The site on this target, a STAS/SEC14 domain-containing protein from Bacteriovoracales, posed a mixed chemical problem. Its helices and strands placed aromatic side chains, small residues and charges of both signs close together, so a binder had to cover nonpolar surface without stranding polar groups. The binder was a 126-residue nanobody. All structures and binding effects were computed with a model, and none was measured.

Target sequence: MFEVKESSANYLDVKVTGKVDKAEYRKILTELEDKLKFTDEVDLLVDMSDLDKMTFGAMWEDLKFDVKNFRVIRKFAIIGNEDDRGVLATISEPFVTDEARFFPISKVESARSWIK

Starting binder: QVQLQESGGGLVQAGGSLTLSCAVSGLTSSDVILGWFRQAPGKEREFVAAITWRGGGTYYTDSVKGRFTISRDNAKNTVFLQMNSLKPEDTAVYYCAAYEYDIDDETGRIRGFEYWGQGTQVTVSS

Predicted structure:
């Protein structure tokens, strides 16, 4: 499930919890596409700390193969479990033009401070 | 230098099995994803399976779920792809790949590096 915590012209802050199907994560991609009609790049924060691993695998597969060379994220803050940080880093690779950072759950406030 | 060496490819009849191996050397980080991609003639390279170094999570493209199993031998730095119930559409050159990340403990900054093997041919006859 995606929950939009904040959305502005060039910033999107979302939390992912539990199970998420392909249709749900594509809604977030659509919101990004809508912002890109009016701005060149978007700053994105995604909290994946409560994500179900089965859903995570499905998301990774689709992002890797459905959204190629879509480099529109300027800053990408990724919040998640330490055990998953390599896979979470891989998710960011197709999208980022400037910098991606991983933050463990204990550093959520650092993520929000950095991305502003 | 990171080096990847695939082996185990060959010719097999439909319904048969093969095990691919990828020997990995030179990794300097524990934030690594090891995986298999394949490329059939005239097609783009496609994701097949991946395994994480941390936590041992596994991921598969839909067309191989239940038939292929990715695994890793930590002692030998070797990644395996067990391919069962092979079909002619599995015919391709299979590539081992490594995605190595340097993630700064203080800032969280991610720097990624991508490495590829030379490929091994798998041919499945009907």
């Amino acid at each position: 499930m995606f929950e939009v915590k904040e959305s502005s012209a060039n910033y999107l802050d979302v939390k992912v919890t539990g199970k998420v199907d392909k249709a749900e994560y594509r809604k977030i991609l659509t919101e990004l596409e809508d912002k890109l009609k009016f701005t060149d790049e978007v700053d994105l924060l995604v909290d994946m700390s409560d994500l179900d691993k089965m859903t995570f695998g499905a998301m990774w597969e689709d992002l890797k193969f459905d959204v190629k060379n879509f480099r529109v994220i300027r800053k990408f803050a990724i919040i998640g479990n330490e055990d998953d940080r390599g896979v979470l880093a891989t998710i960011s690779e197709p999208f980022v033009t400037d910098e991606a950072r991983f933050f463990p759950i204990s550093k959520v406030e650092s993520a929000r401070s950095w991305i502003k | 230098q990171v080096q990847l060496q695939e082996s185990g490819g060959g010719l097999v009849q439909a319904g048969g099995s093969l095990t691919l191996s990828c020997a990995v050397s030179g990794l300097t980080s524990s934030d690594v994803i090891l995986g298999w991609f394949r490329q059939a003639p005239g097609k783009e390279r496609e994701f097949v399976a991946a395994i994480t170094w941390r936590g041992g999570g596994t991921y598969y493209t839909d067309s191989v779920k239940g038939r292929f199993t990715i695994s890793r031998d930590n002692a030998k730095n070797t990644v395996f792809l067990q391919m069962n119930s092979l079909k002619p559409e599995d015919t391709a050159v299979y590539y081992c790949a490594a995605y190595e990340y340097d993630i700064d403990d203080e800032t969280g900054r991610i720097r990624g590096f991508e490495y590829w093997g030379q490929g091994t041919q798998v041919t499945v006859s009907s």

Residues were numbered sequentially along each chain, without an antibody numbering scheme. Every edit was made in the binder, and each variant was compared with the working design, the best obtained up to that point.

## Variant 1

In G55D+G57S+Y99F, the replaced CDR2 glycines had no steady target contact, and CDR3 Tyr99 only grazed target Lys64. The variant was predicted to be affinity-enhancing and became the working design. Asp55 formed a salt bridge with target Lys53, despite lying near target Asp84, and Ser57 brushed the same lysine. Phe99 packed against target Trp60, which binder Ala50 no longer contacted. The charge pair and the aromatic packing were both plausible contributors.

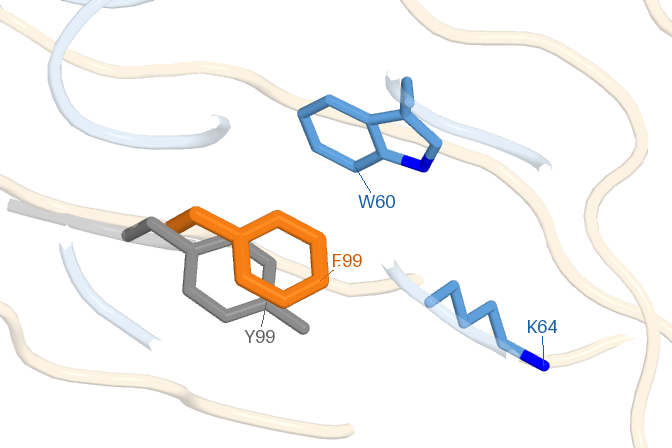
Y99F is shown with target Trp60 and Lys64, with the old side chain in gray, the new one in orange and target residues in blue. In every panel, a dashed line is a polar contact in that particular model; the discussion ignores those that don't recur across predictions.

## Variant 2

D55L removed the CDR2 aspartate that paired with target Lys53 near Asp84. Predicted binding worsened. Leu55 made only marginal contact with target Asp83, and binder Asp31 stopped packing against target Arg85. The salt bridge apparently outweighed any repulsion from Asp84, and a hydrocarbon side chain offered little among these charges.

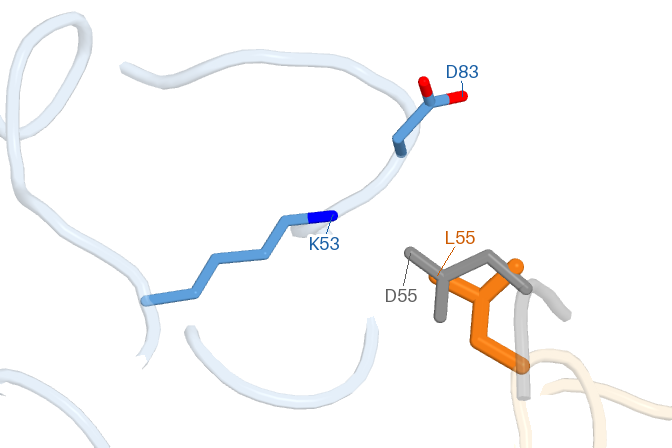
D55L is shown with target Lys53 and Asp83.

## Variant 3

G108W replaced a CDR3 glycine that made a backbone-to-backbone hydrogen bond with target Phe102. With this edit, affinity was expected to fall sharply. The model could not place the binder reliably. Glycine probably allowed a close approach to the target strand that was difficult with a bulky indole.

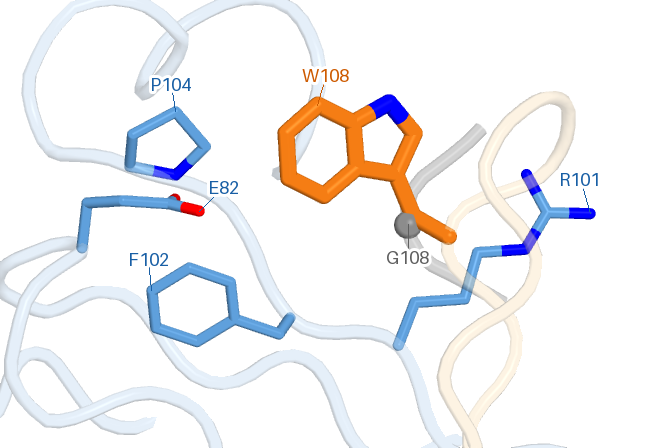
G108W is shown with target Glu82, Arg101, Phe102 and Pro104.

## Variant 4

I33T+I103V+R109Y altered CDR1 Ile33, which packed against target Trp60, Gly86 and Val87, and two CDR3 residues. Of these, Ile103 lay against target Arg85, and Arg109 formed a salt bridge with target Glu99. Carrying these edits, the binder was predicted to bind far worse than the working design. No dependable complex emerged. Smaller packing residues and the missing positive charge could each have contributed.

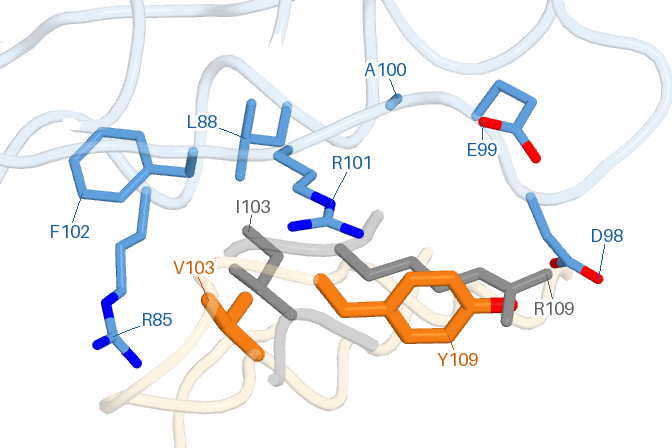
R109Y and I103V are shown with target Arg85, Leu88 and Asp98 through Phe102.

## Variant 5

R54Y+Y101H+D105A changed CDR2 Arg54, which lay against target Asp83 near the like-charged Arg85. In CDR3, Tyr101 covered target Gly86, Ala89 and Thr90, hydrogen-bonding to the last, and Asp105 paired with target Arg85. The variant was modelled as binding much less tightly. Its placement was uncertain, so the loss of the Asp105 charge was only one possible cause.

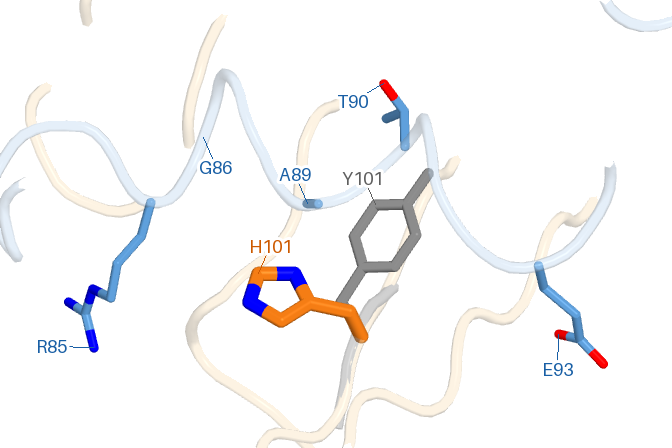
Y101H is shown with target Arg85, Gly86, Ala89, Thr90 and Glu93.

## Variant 6

T52Y enlarged a CDR2 threonine that only just reached target Val87. The computed effect was a large improvement in binding, and the edit was carried forward. Tyr52 packed against target Asp84, Gly86 and Val87 and hydrogen-bonded to the backbone of Asp83 and Gly86. The ring seemed to fill unused space while its hydroxyl engaged the helix backbone, more than offsetting the loss of the hydrogen bond from binder Tyr101 to target Thr90.

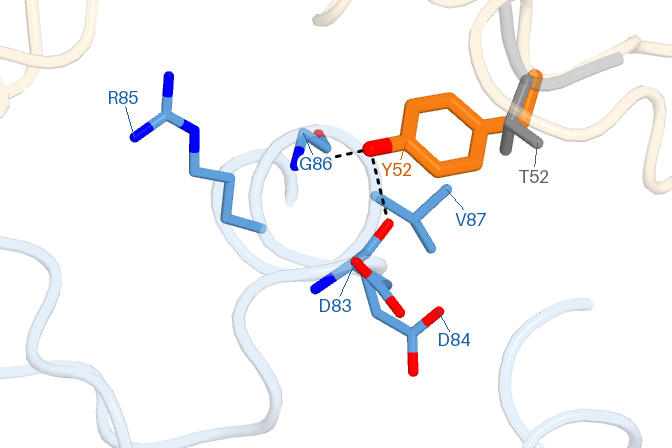
T52Y is shown with target Asp83 through Val87.

## Variant 7

F99Y+Y101D+E106K lay entirely in CDR3. Phe99 had packed against target Trp60 and Lys64, Tyr101 had covered target Gly86, Ala89 and Thr90 and hydrogen-bonded to Glu93, and Glu106 had grazed target Lys107. The variant was predicted to be strongly affinity-lowering. No reliable binding geometry was found. Repulsion was a possible cause, because Asp101 would have approached target Glu93 and Lys106 would have approached target Lys107.

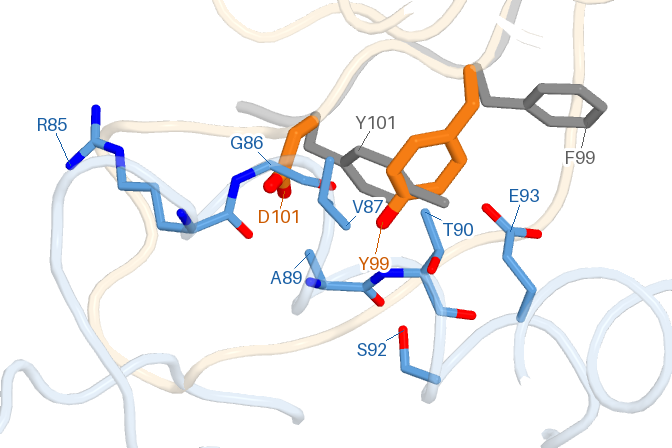
Y101D and F99Y, overlaid on the earlier design's pose, are shown with target Arg85, Gly86, Val87, Ala89, Thr90, Ser92 and Glu93.

## Variant 8

Y52T+D55R+Y101F replaced the binder residues that hydrogen-bonded to the target's Asp83 and Gly86 backbone, paired with its Lys53 and hydrogen-bonded to its Glu93, respectively. Predicted binding worsened greatly. Thr52 retained only target Val87, Arg55 lay against target Asp83 without a salt bridge, and Phe101 kept most of its packing but lost the hydrogen bond. The earlier single edits at binder positions 52 and 55 suggested that both mattered here.

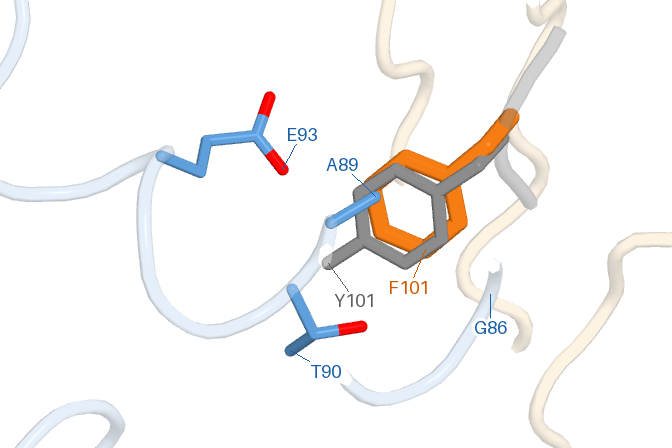
Y101F is shown with target Gly86, Ala89, Thr90 and Glu93.

## Variant 9

D31W+F99I+G108W changed CDR1 Asp31, which formed a salt bridge with target Arg85, along with Phe99, against target Trp60 and Lys64, and Gly108, bonded to the target Phe102 backbone. Affinity was expected to drop steeply with this combination. The binder adopted a different pose, in which Trp31 and Ile99 had no steady contact. Trp108 kept the backbone bond and packed against target Arg85, Leu88 and Phe102, so tryptophan could fit there, though perhaps only at the expense of other contacts.

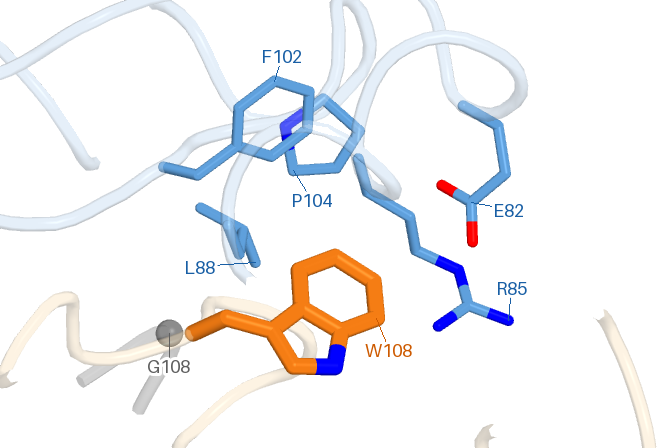
G108W is shown with target Glu82, Arg85, Leu88, Phe102 and Pro104.

## Variant 10

D105P removed the CDR3 salt bridge to target Arg85. Carrying this edit, the binder was predicted to bind worse than the working design. Pro105 merely brushed target Lys107, and binder Ser57 lost a hydrogen bond to target Lys53. The missing charge, or proline's restriction of the loop, could have accounted for the decline.

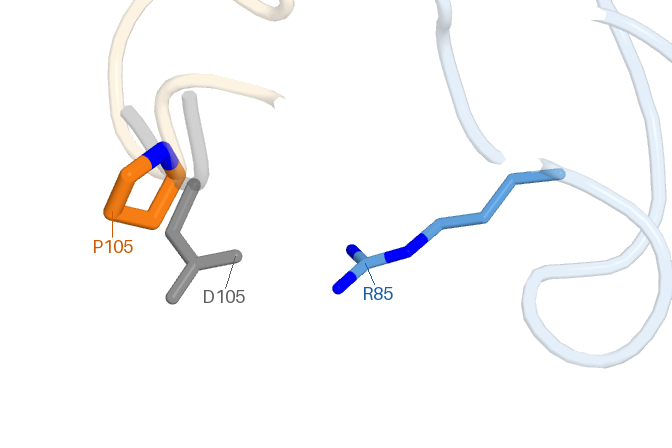
D105P is shown with target Arg85.

## Variant 11

I33L+Y59T+Y101N touched all three CDRs. Ile33 had packed against target Trp60, Val87 and Thr90, Tyr59 against target Phe56 and Gly57, and Tyr101 against the target helix from Gly86 to Glu93. The variant was modelled as binding much more tightly and became the working design.

Leu33 now met target Phe56. Thr59 kept the contacts of the tyrosine and added packing and a backbone hydrogen bond with target Met54. Asn101 lay against target Ala89 and hydrogen-bonded to Thr90 and the Gly86 backbone. Binder Tyr52 also reached target Lys53 and Met54, although the binder's framework lost its contact with target Phe65. Shorter polar side chains may have let the loops settle closer, but no edit could be credited alone.

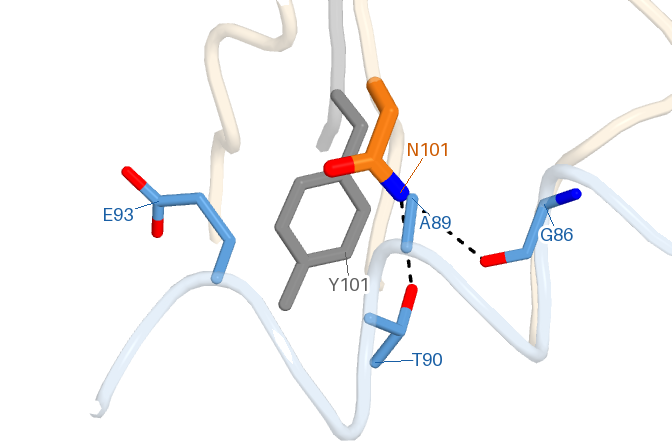
Y101N is shown with target Gly86, Ala89, Thr90 and Glu93.

## Variant 12

A50S+Y52S+E106H changed CDR2 Ala50, which grazed target Met54 and Phe56, and Glu106, which grazed target Lys107. It also removed Tyr52, which bridged the target's Lys53 and Met54 to the helix around Gly86. The computed effect was a large reduction in binding. The complex could not be modelled with confidence. Serine at position 52 was the likeliest cause, being too short to span both surfaces.

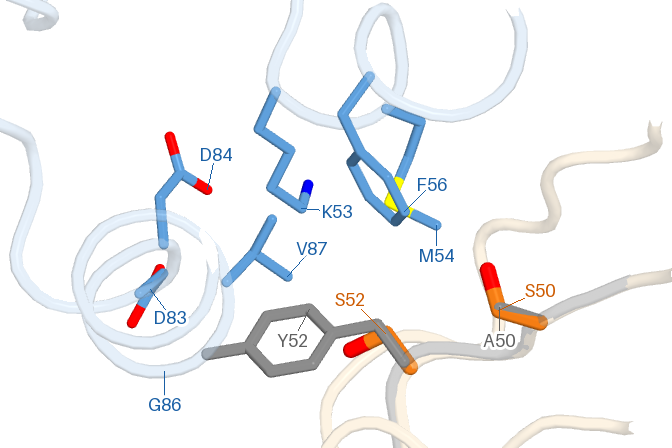
Y52S and A50S, overlaid on the earlier design's pose, are shown with target Lys53, Met54, Phe56, Asp83, Asp84, Gly86 and Val87.

## Variant 13

F99L replaced the CDR3 ring that now packed against target Trp60 and Thr90. The variant was predicted to be strongly affinity-lowering. No trustworthy pose resulted. Because leucine is also nonpolar, the position appeared to need the reach or flat face of an aromatic ring.

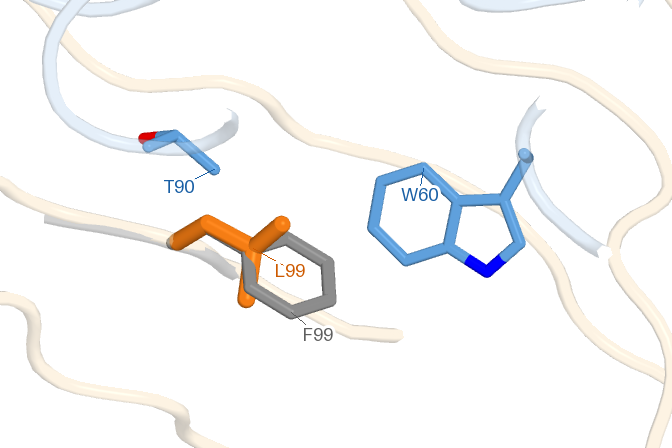
F99L, overlaid on the earlier design's pose, is shown with target Trp60 and Thr90.

## Variant 14

Y52F+G108E+R109K altered the binder residues that hydrogen-bonded to the target's Asp83 and Gly86 backbone, bonded to its Phe102 backbone and paired with its Glu99, respectively. Predicted binding deteriorated severely. The binder's position was unresolved. Phe52 lacked the hydrogen-bonding hydroxyl and Glu108 added bulk and charge beside the target strand, but these effects could not be separated from that of Lys109.

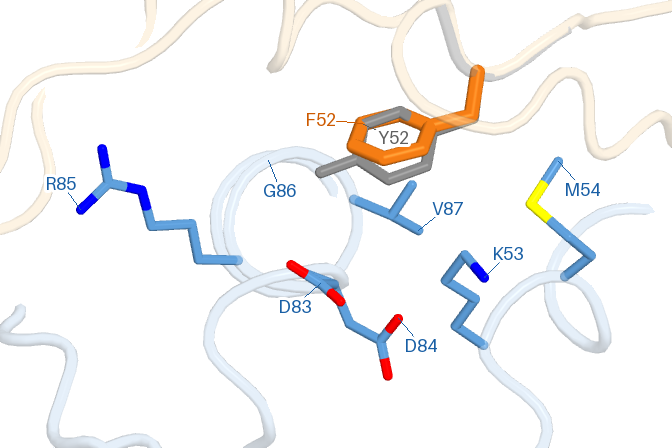
Y52F, overlaid on the earlier design's pose, is shown with target Lys53, Met54 and Asp83 through Val87.

## Variant 15

D31N+Y52T+I103V changed Asp31 and Ile103, both in contact with target Arg85, and Tyr52, which spanned the target from Met54 to Val87. With these edits, affinity was expected to fall sharply. The model gave no credible arrangement. Neutral asparagine could not form the salt bridge, and threonine at position 52 had already been predicted to be much weaker than tyrosine.

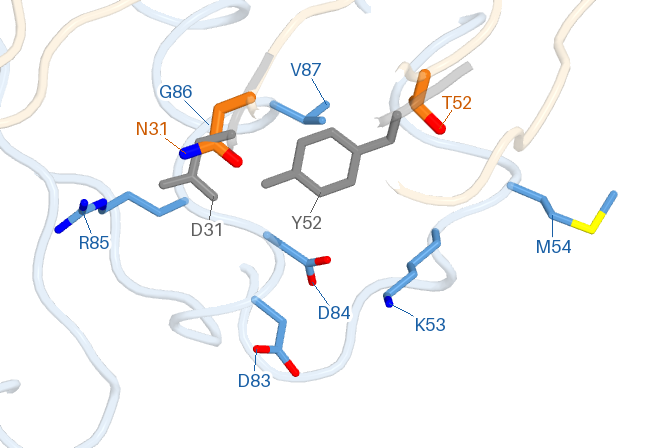
Y52T and D31N are shown with target Lys53, Met54 and Asp83 through Val87.

## Variant 16

F99Y added a hydroxyl to the binder ring lying against target Trp60 and Thr90. Carrying this edit, the binder was predicted to bind far worse than the working design. The pose shifted, Tyr99 kept only target Thr90, and binder Asp31 lost its salt bridge to target Arg85. The hydroxyl probably fitted poorly beside Trp60, against which the starting tyrosine had not packed either.

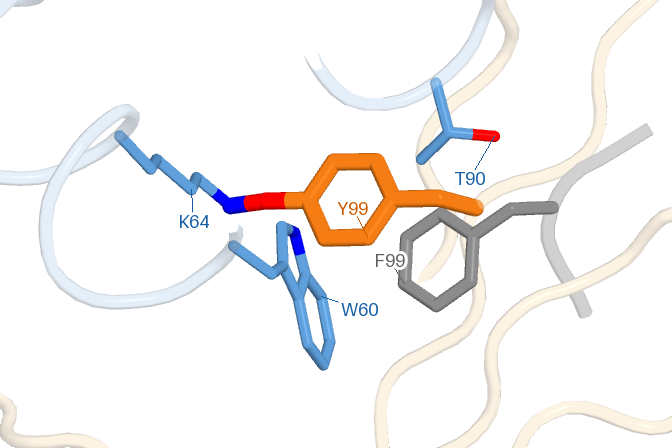
F99Y is shown with target Trp60, Lys64 and Thr90.

## Variant 17

D31H replaced the CDR1 aspartate that packed and paired with target Arg85. The variant was modelled as binding much less tightly. His31 lay against target Gly86 instead, and binder Tyr52 lost its packing on target Lys53 and Met54. This suggested that the salt bridge also helped to position the neighboring loop.

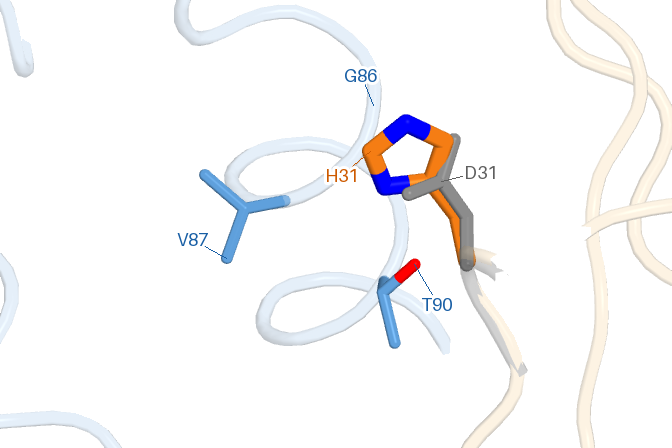
D31H, with the old binder overlaid on the new pose, is shown with target Gly86, Val87 and Thr90.

## Variant 18

D31E+S57L+N101W enlarged three binder residues. Asp31 had paired with target Arg85, Ser57 had packed against target Met54, and Asn101 had hydrogen-bonded to target Gly86 and Thr90. The computed effect was a large loss of binding. In a shifted pose, Glu31 only grazed target Gly86, Leu57 only grazed target Gly57, and Trp101 lay against target Thr90 without either hydrogen bond. The added bulk may have displaced the binder, and retaining the negative charge did not preserve the salt bridge.

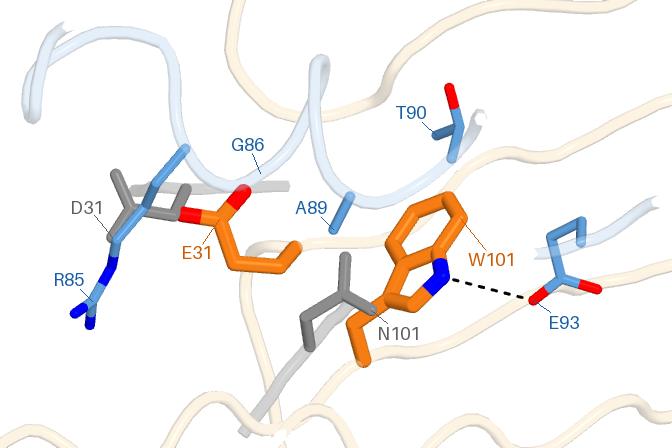
N101W and D31E are shown with target Arg85, Gly86, Ala89, Thr90 and Glu93.

## The final design and the target's preferences

The best design was variant 11, which carried I33L+T52Y+G55D+G57S+Y59T+Y99F+Y101N. It was predicted to bind far better than the starting binder, and its interface was modelled with confidence.

Final binder: QVQLQESGGGLVQAGGSLTLSCAVSGLTSSDVLLGWFRQAPGKEREFVAAIYWRDGSTTYTDSVKGRFTISRDNAKNTVFLQMNSLKPEDTAVYYCAAFENDIDDETGRIRGFEYWGQGTQVTVSS

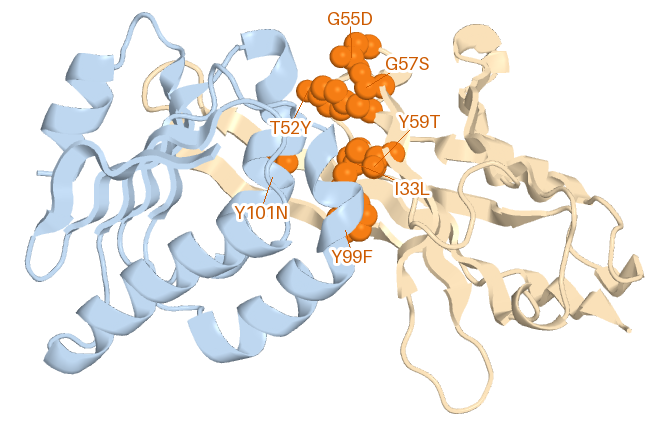
The final complex is shown with the target in pale blue, the binder in pale orange and the side chains that differ from the start as orange spheres.

The predictions favored three binder residues most clearly, each supported by a single edit with a large effect. These were Tyr52, packing and hydrogen-bonding at the target helix around Gly86; Phe99, presenting a nonpolar ring to target Trp60; and Asp31, pairing with target Arg85. Single edits also supported Asp55 opposite target Lys53, Gly108 beside the target Phe102 backbone, and aspartate over proline at position 105, although Asp105 made no steady contact in the final model.

Leu33 against target Phe56, and the short polar Thr59 and Asn101 at target Met54, Gly86 and Thr90, were favored as a group. Binder Arg109 paired with target Glu99 but was never changed alone. Binder Ile110, along the target strand from Ala100 to Phe102, and framework Phe37 and Phe47, against target Trp60, completed the interface and were untested.

The predictions argued against a small side chain at binder position 52, a hydroxyl or an aliphatic replacement at 99, bulk at 108, and removal of the carboxylates at 31 and 55.